Substitutions in a minibinder against a bacterial YlxP-like protein

The target is a bacterial YlxP-like protein, or possibly one domain of it, with the sequence: MIIGASEFRLRITGARSLKEKRKTLKSLKDRVSKMNISVAEVDDQDKWQAATLAFAVVSNDTGYINSILDRVARYLTDYPDIELVDCQTEIIHI

The starting design is a minibinder of 91 residues: SLPKAIEDAADNYKEKSKDKKFQQTLRDIFNSLLAQIKKSTGLVRRIYVILFVTVNILIEDAEAPDGILTDEQIDEILEALKKLVAKLKAQ

The predicted pose of the binder on its target:
Amino acid sequence: MIIGASEFRLRITGARSLKEKRKTLKSLKDRVSKMNISVAEVDDQDKWQAATLAFAVVSNDTGYINSILDRVARYLTDYPDIELVDCQTEIIHI
Amino acid sequence: SLPKAIEDAADNYKEKSKDKKFQQTLRDIFNSLLAQIKKSTGLVRRIYVILFVTVNILIEDAEAPDGILTDEQIDEILEALKKLVAKLKAQ
């Protein structure tokens, strides 16, 4: 059994309040949930121009895990008014 | 303790996933894991992040009206939680 986990640090350039950030993150989370991957904010909850999101997928197929995490990375890279500052990805066998 | 709470939640998930008090327990675990992520570094932080997102998958399954996971996926995730807790305890 394998866990694929990615942690993305984002700048939310269009947000001018926590309310605007939460609306943007909700829209992003709703779109990502359709990719069968879990997402949660792990840091920067009190900042409106930053977010740190963790993503996870559990599978016995490493190829599937990599394809899902790559799809998420491309989606975030192309998302308007968000800048991808950093990405860390881990594949863990358990 | 947080490791104990995660183990107990894993043992009770299949019976109690639709129980609102149990779902609140999962959310309390979620918030405790978030706090630990912010206080930790290195390998310990990595273990907490993985526990955090894995518990989040279970919360999403529990709160979805028809669930989002198969029985086999649930079994794998519950086993992963227990193995991750064991790894955390060894630190």

The site lies mostly on the target's β-strands. It combines nonpolar residues, including I3, A5, A40, V42, A54, A56, V58, I92 and I94, with the polar S38 and the acidic E7, D43 and E90. All structures and binding outcomes described here are computational predictions, and none has been measured.

The starting binder meets this surface chiefly through helix 3, where I50, F52, V53 and I57 supply packing, N56 forms hydrogen bonds, and R45 and R46 pair with target glutamates. Helix 2 reaches target V42 and Q45, while helix 4 lies against target M1 and I94. Each step makes one substitution in the parent, the best design up to that point, and is judged against it.

The first step, I37W in helix 2 of the binder, is expected to hurt binding. The isoleucine only grazes target V42, and with tryptophan the complex cannot be modelled with confidence. The indole ring may be too large for the space available, although there is no reliable structure to show this. The parent keeps its isoleucine.

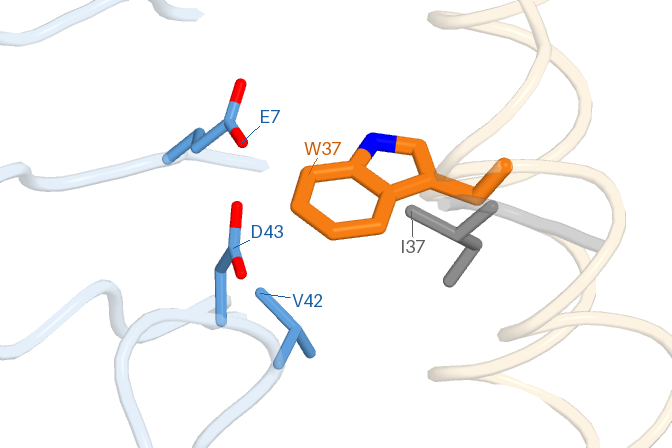
Binder substitution I37W, with the old side chain in gray, the new one in orange, and target E7, V42 and D43 in blue. Each close-up shows one of several predicted models, with close polar atoms joined by dashes; only those that persist from model to model count as bonds in the text.

I50R, in helix 3, is expected to hurt severely. In the parent, I50 rests on a nonpolar patch made of target I3, A5 and I92, whereas the arginine variant has no dependable predicted placement. A likely reason is that a charged group pays heavily for leaving water, and these hydrocarbon side chains offer no polar partner in return. The substitution is dropped.

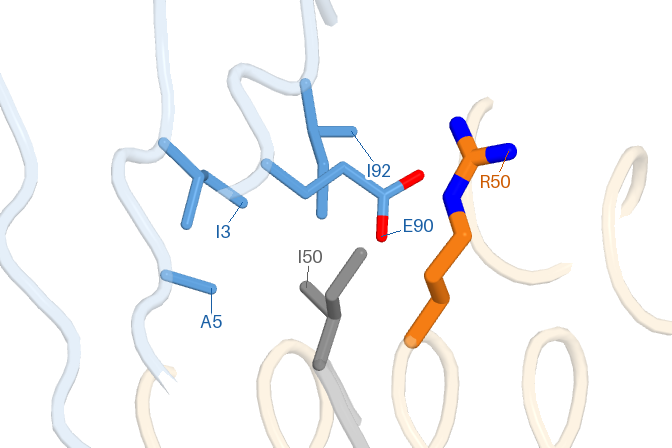
Binder substitution I50R with target I3, A5, E90 and I92.

In helix 4, E76N is expected to make little difference. Both glutamate and the shorter, neutral asparagine lie against target M1, which suggests that this contact does not depend on a negative charge. E76 stays.

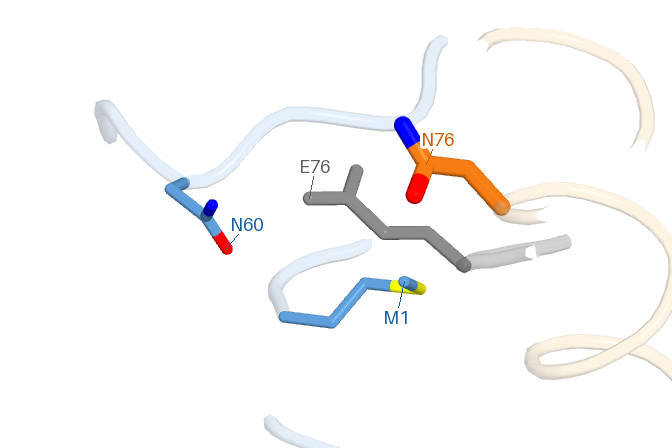
Binder substitution E76N with target M1 and N60.

A turn further along the same helix, E79Y also leaves predicted binding about where it was. The glutamate leans on target M1, while the tyrosine only brushes M1 and I94. An aromatic ring offers a broad face for burial, but it seems to find little to cover here, and the parent is unchanged.

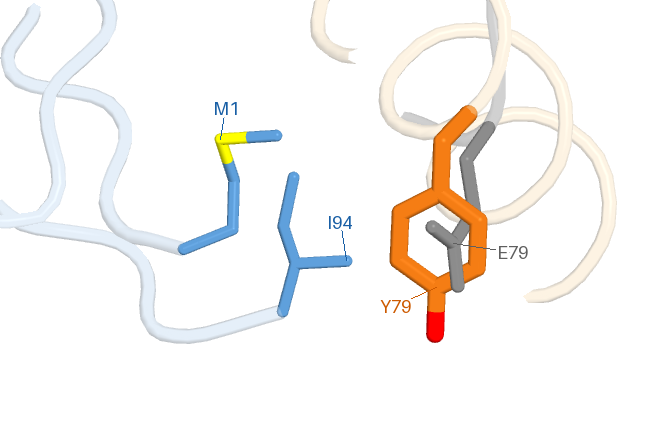
Binder substitution E79Y with target M1 and I94.

I57Y, in helix 3, is expected to help greatly. The isoleucine sits against target S38; the tyrosine keeps that contact and extends to target I37, and binder V53 gains a contact with target F55. The added packing may contribute. So may the removal of isoleucine itself, whose branch close to the backbone could be awkward beside a small polar residue such as serine. The Y57 design becomes the parent.

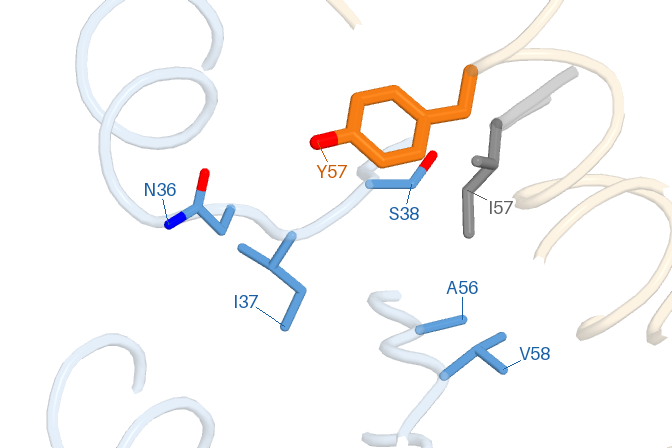
Binder substitution I57Y with target N36, I37, S38, A56 and V58.

The substitution K87G, in helix 4, is expected to hurt. Neither residue has a lasting contact with the target, so the interface does not explain the result. Glycine makes a backbone more flexible and generally destabilizes helices, which could place the cost within the binder itself. K87 is retained.

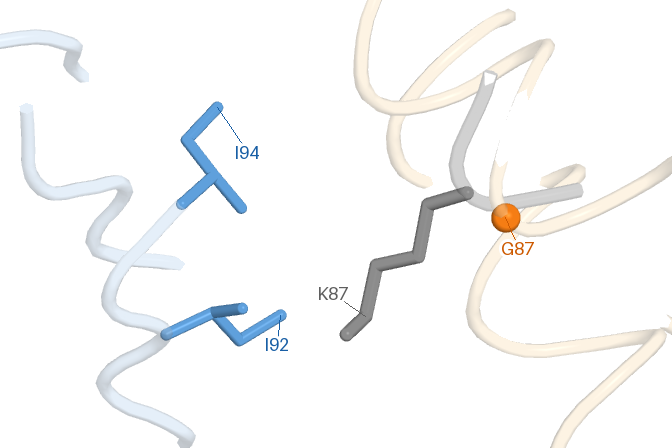
Binder substitution K87G with target I92 and I94.

A80L, also in helix 4, is expected to hurt badly. The alanine's methyl group fits against target V58, whereas leucine meets target I3 and I94. Elsewhere, binder L84 loses its contact with target I3, and binder Y57 parts from target I37. The larger side chain appears to take up a neighbor's space and shift how the helices sit, so that its new contacts come at the expense of existing ones. The parent keeps A80.

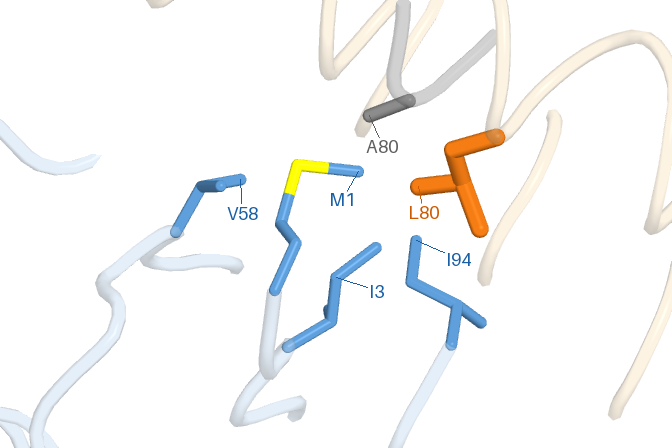
Binder substitution A80L with target M1, I3, V58 and I94.

Back in helix 3, T54F is expected to help. Threonine scarcely reaches target A56, but the phenyl ring spreads over target I3, A56, V57 and V58, while binder A80 gives up its contact with V58. The gain plausibly comes from exchanging a small, partly polar side chain for one that can shield this nonpolar stretch of strand from water. Much the same patch is within reach of position 80, but it seems to accept bulk more readily from position 54. F54 is carried forward along with Y57.

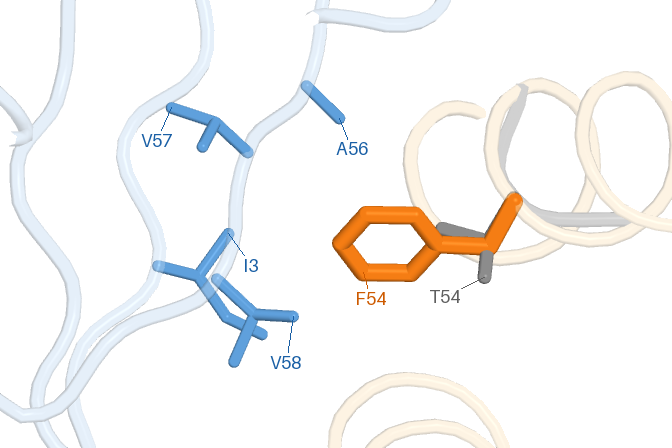
Binder substitution T54F with target I3, A56, V57 and V58.

I37A, in the binder's helix 2, is expected neither to help nor to hurt. The light touch on target V42 disappears, and binder K38 comes to rest against target D43. Taken with the tryptophan variant, this suggests a position that contributes little to binding and tolerates a smaller side chain better than a much larger one. The alanine is not adopted.

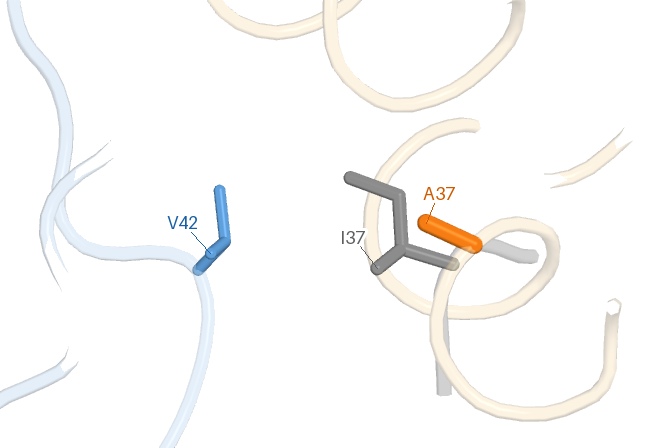
Binder substitution I37A with target V42.

No appreciable change in binding is expected from E76W. In the current parent, the glutamate only skims target M1, V58 and S59, while tryptophan lies more fully against these residues and reaches target N60 as well. The contacts do not explain why the wider footprint brings no benefit. The parent retains E76.

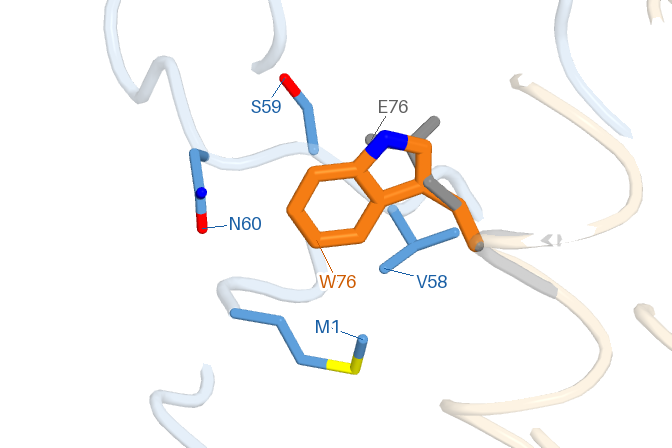
Binder substitution E76W with target M1, V58, S59 and N60.

K38T, in helix 2, is predicted to be about neutral. The lysine donates a hydrogen bond to Q45 in a target loop, and the shorter threonine makes no persistent contact. A hydrogen bond between flexible side chains is often worth little, because water can satisfy both partners, and that may be the case here. K38 remains.

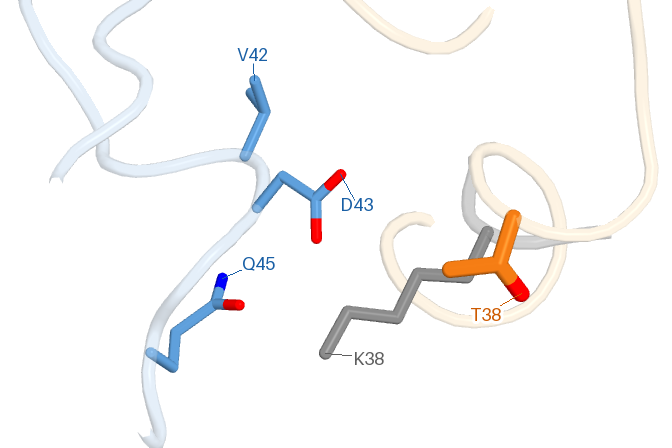
Binder substitution K38T with target V42, D43 and Q45.

Y57A, in helix 3, is expected to help. The tyrosine's packing against target I37 and S38 shrinks to a faint contact with S38. Binder V53 also loses its backbone hydrogen bond to target S38 and its contact with target F55, and binder K38 no longer bonds to target Q45.

These losses do not account for an improvement. Since tyrosine outperforms isoleucine and alanine outperforms tyrosine, the earlier gain may owe more to removing isoleucine than to adding a ring. Neither replacement is β-branched, and alanine is both the smallest of the three and the best helix former, so it may let helix 3 settle more easily against the strands. A57 joins F54 in the new parent.

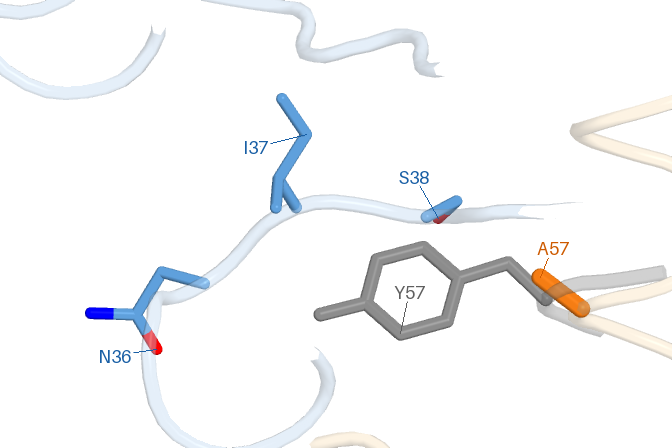
Binder substitution Y57A with target N36, I37 and S38.

With E76T, in helix 4, predicted binding is essentially unchanged. Threonine trades the glutamate's glancing contacts with target M1, V58 and S59 for a firmer one with V58, and binder F54 picks up target S38. Asparagine, tryptophan and threonine have each fared like glutamate, so the position appears insensitive to both size and charge. The parent stands.

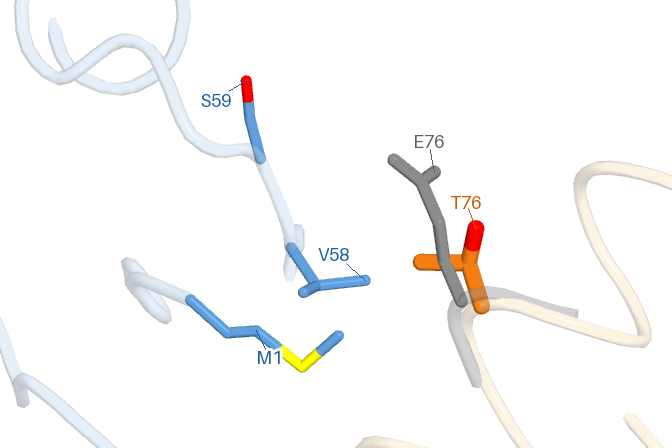
Binder substitution E76T with target M1, V58 and S59.

I50M, in helix 3, is expected to have little effect. The isoleucine in this parent covers target I3 and A5. Methionine keeps both and stretches to target E90 and I92, while binder F54 regains a contact with target I3. The contrast with arginine suggests that the patch needs a nonpolar partner but is lenient about its exact shape. I50 is kept.

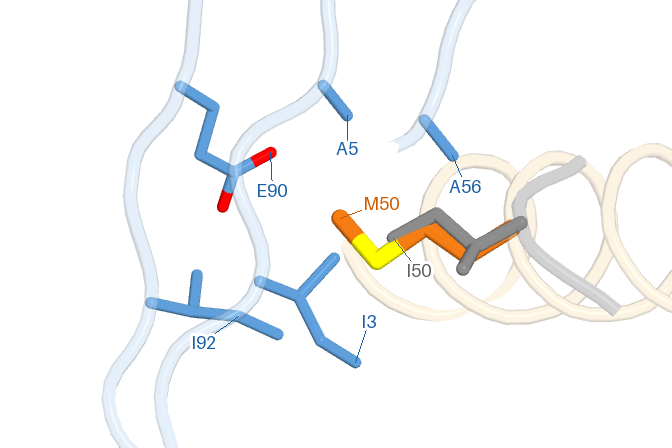
Binder substitution I50M with target I3, A5, A56, E90 and I92.

In a loop of the binder, D66E is expected to leave binding much as it is. Neither residue engages the target in a sustained way, and the substitution preserves the charge while adding only a methylene group. It is not carried forward.

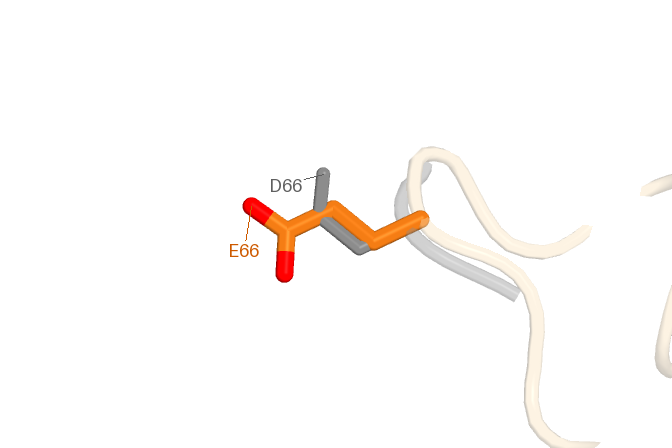
Binder substitution D66E, with no target residue near enough to be drawn.

K83L, in helix 4, makes no real difference to predicted binding. Lysine and leucine both rest against target I94. The hydrocarbon stem of a lysine can serve as a nonpolar surface, and it probably already provides what leucine would offer. The parent keeps K83.

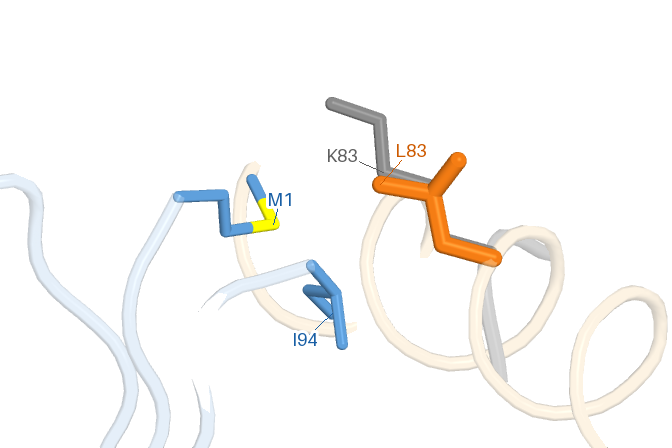
Binder substitution K83L with target M1 and I94.

V53A, in helix 3, is expected to hurt. Valine nestles among target S38, V39, A54 and A56, and alanine reaches only S38. Binder F54 gains target S38 and binder A80 gains target V58, but these contacts evidently do not compensate. The small target alanines probably leave a shallow hollow that the valine's methyl groups fill, and V53 stays.

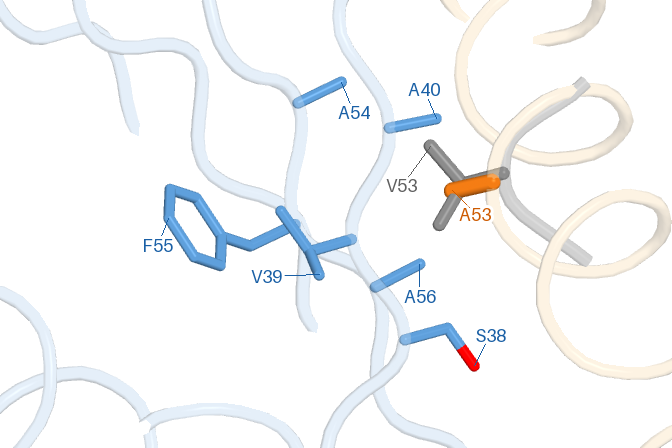
Binder substitution V53A with target S38, V39, A40, A54, F55 and A56.

At the adjacent position, F52A is expected to be roughly neutral. The phenyl ring lies over target A40 and V42, which alanine hardly reaches. Meanwhile binder F30 meets target A40, binder I37 closes on target V42, and binder E76 settles against target V58. Neighboring side chains seem able to cover the surface that the ring vacates, which could explain why alanine is tolerated better here than at position 53. The parent retains F52.

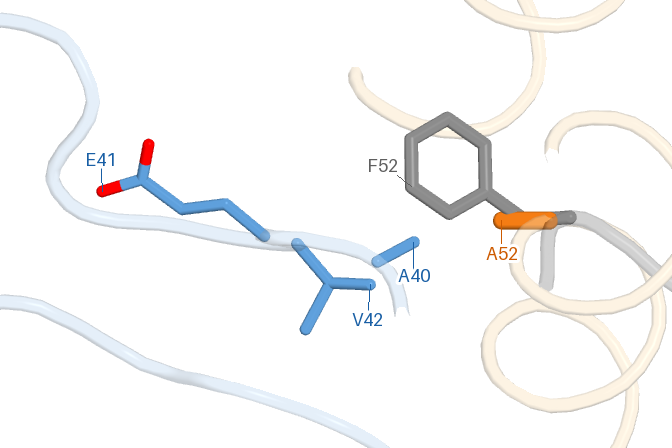
Binder substitution F52A with target A40, E41 and V42.

The best design overall carries T54F and I57A, the latter reached by way of tyrosine. It is predicted to bind far better than the starting design, and its interface is modelled with confidence. Its sequence is: SLPKAIEDAADNYKEKSKDKKFQQTLRDIFNSLLAQIKKSTGLVRRIYVILFVFVNALIEDAEAPDGILTDEQIDEILEALKKLVAKLKAQ

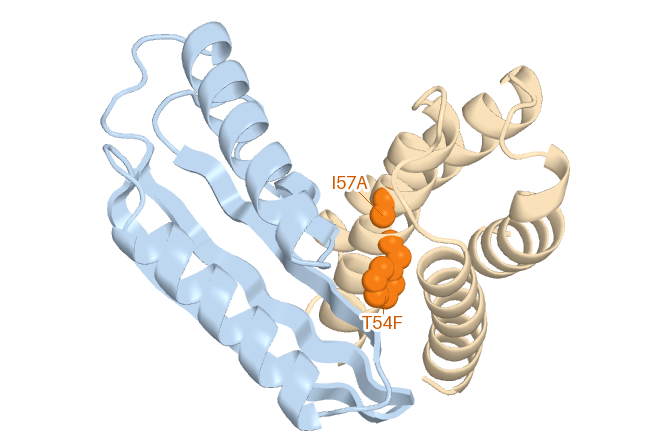
The whole final complex, with the target in pale blue, the binder in pale orange, and the changed binder side chains F54 and A57 as orange spheres.

Against this target, the predictions favor a helix that lays well-fitted nonpolar side chains across the strands. Binder position 50 suits isoleucine or methionine over target I3 and A5. Position 53 does better with valine than alanine against target S38, V39, A54 and A56, and position 54 does better with phenylalanine than threonine over target A56, V57 and V58. At position 57, beside target S38, alanine is preferred to tyrosine, and both are strongly preferred to isoleucine.

Around this core, the final model pairs binder R45, R46 and K38 with target E7, E90 and D43, respectively. Binder N56 forms a hydrogen bond to the backbone of target V39, and binder L34 and L84 add nonpolar contacts. Of these positions only 38 is varied, with little effect, so the importance of the others is inferred from the structure alone. Binder positions 52, 66, 76, 79 and 83 also accept the substitutions tried without clear gain or loss.

The predictions argue most strongly against arginine at binder position 50 and leucine in place of the small A80, and also against tryptophan at 37 and glycine at 87 in helix 4. They favor added bulk where nonpolar target surface has room for it, and small side chains where the binder's helices appear to need a close approach.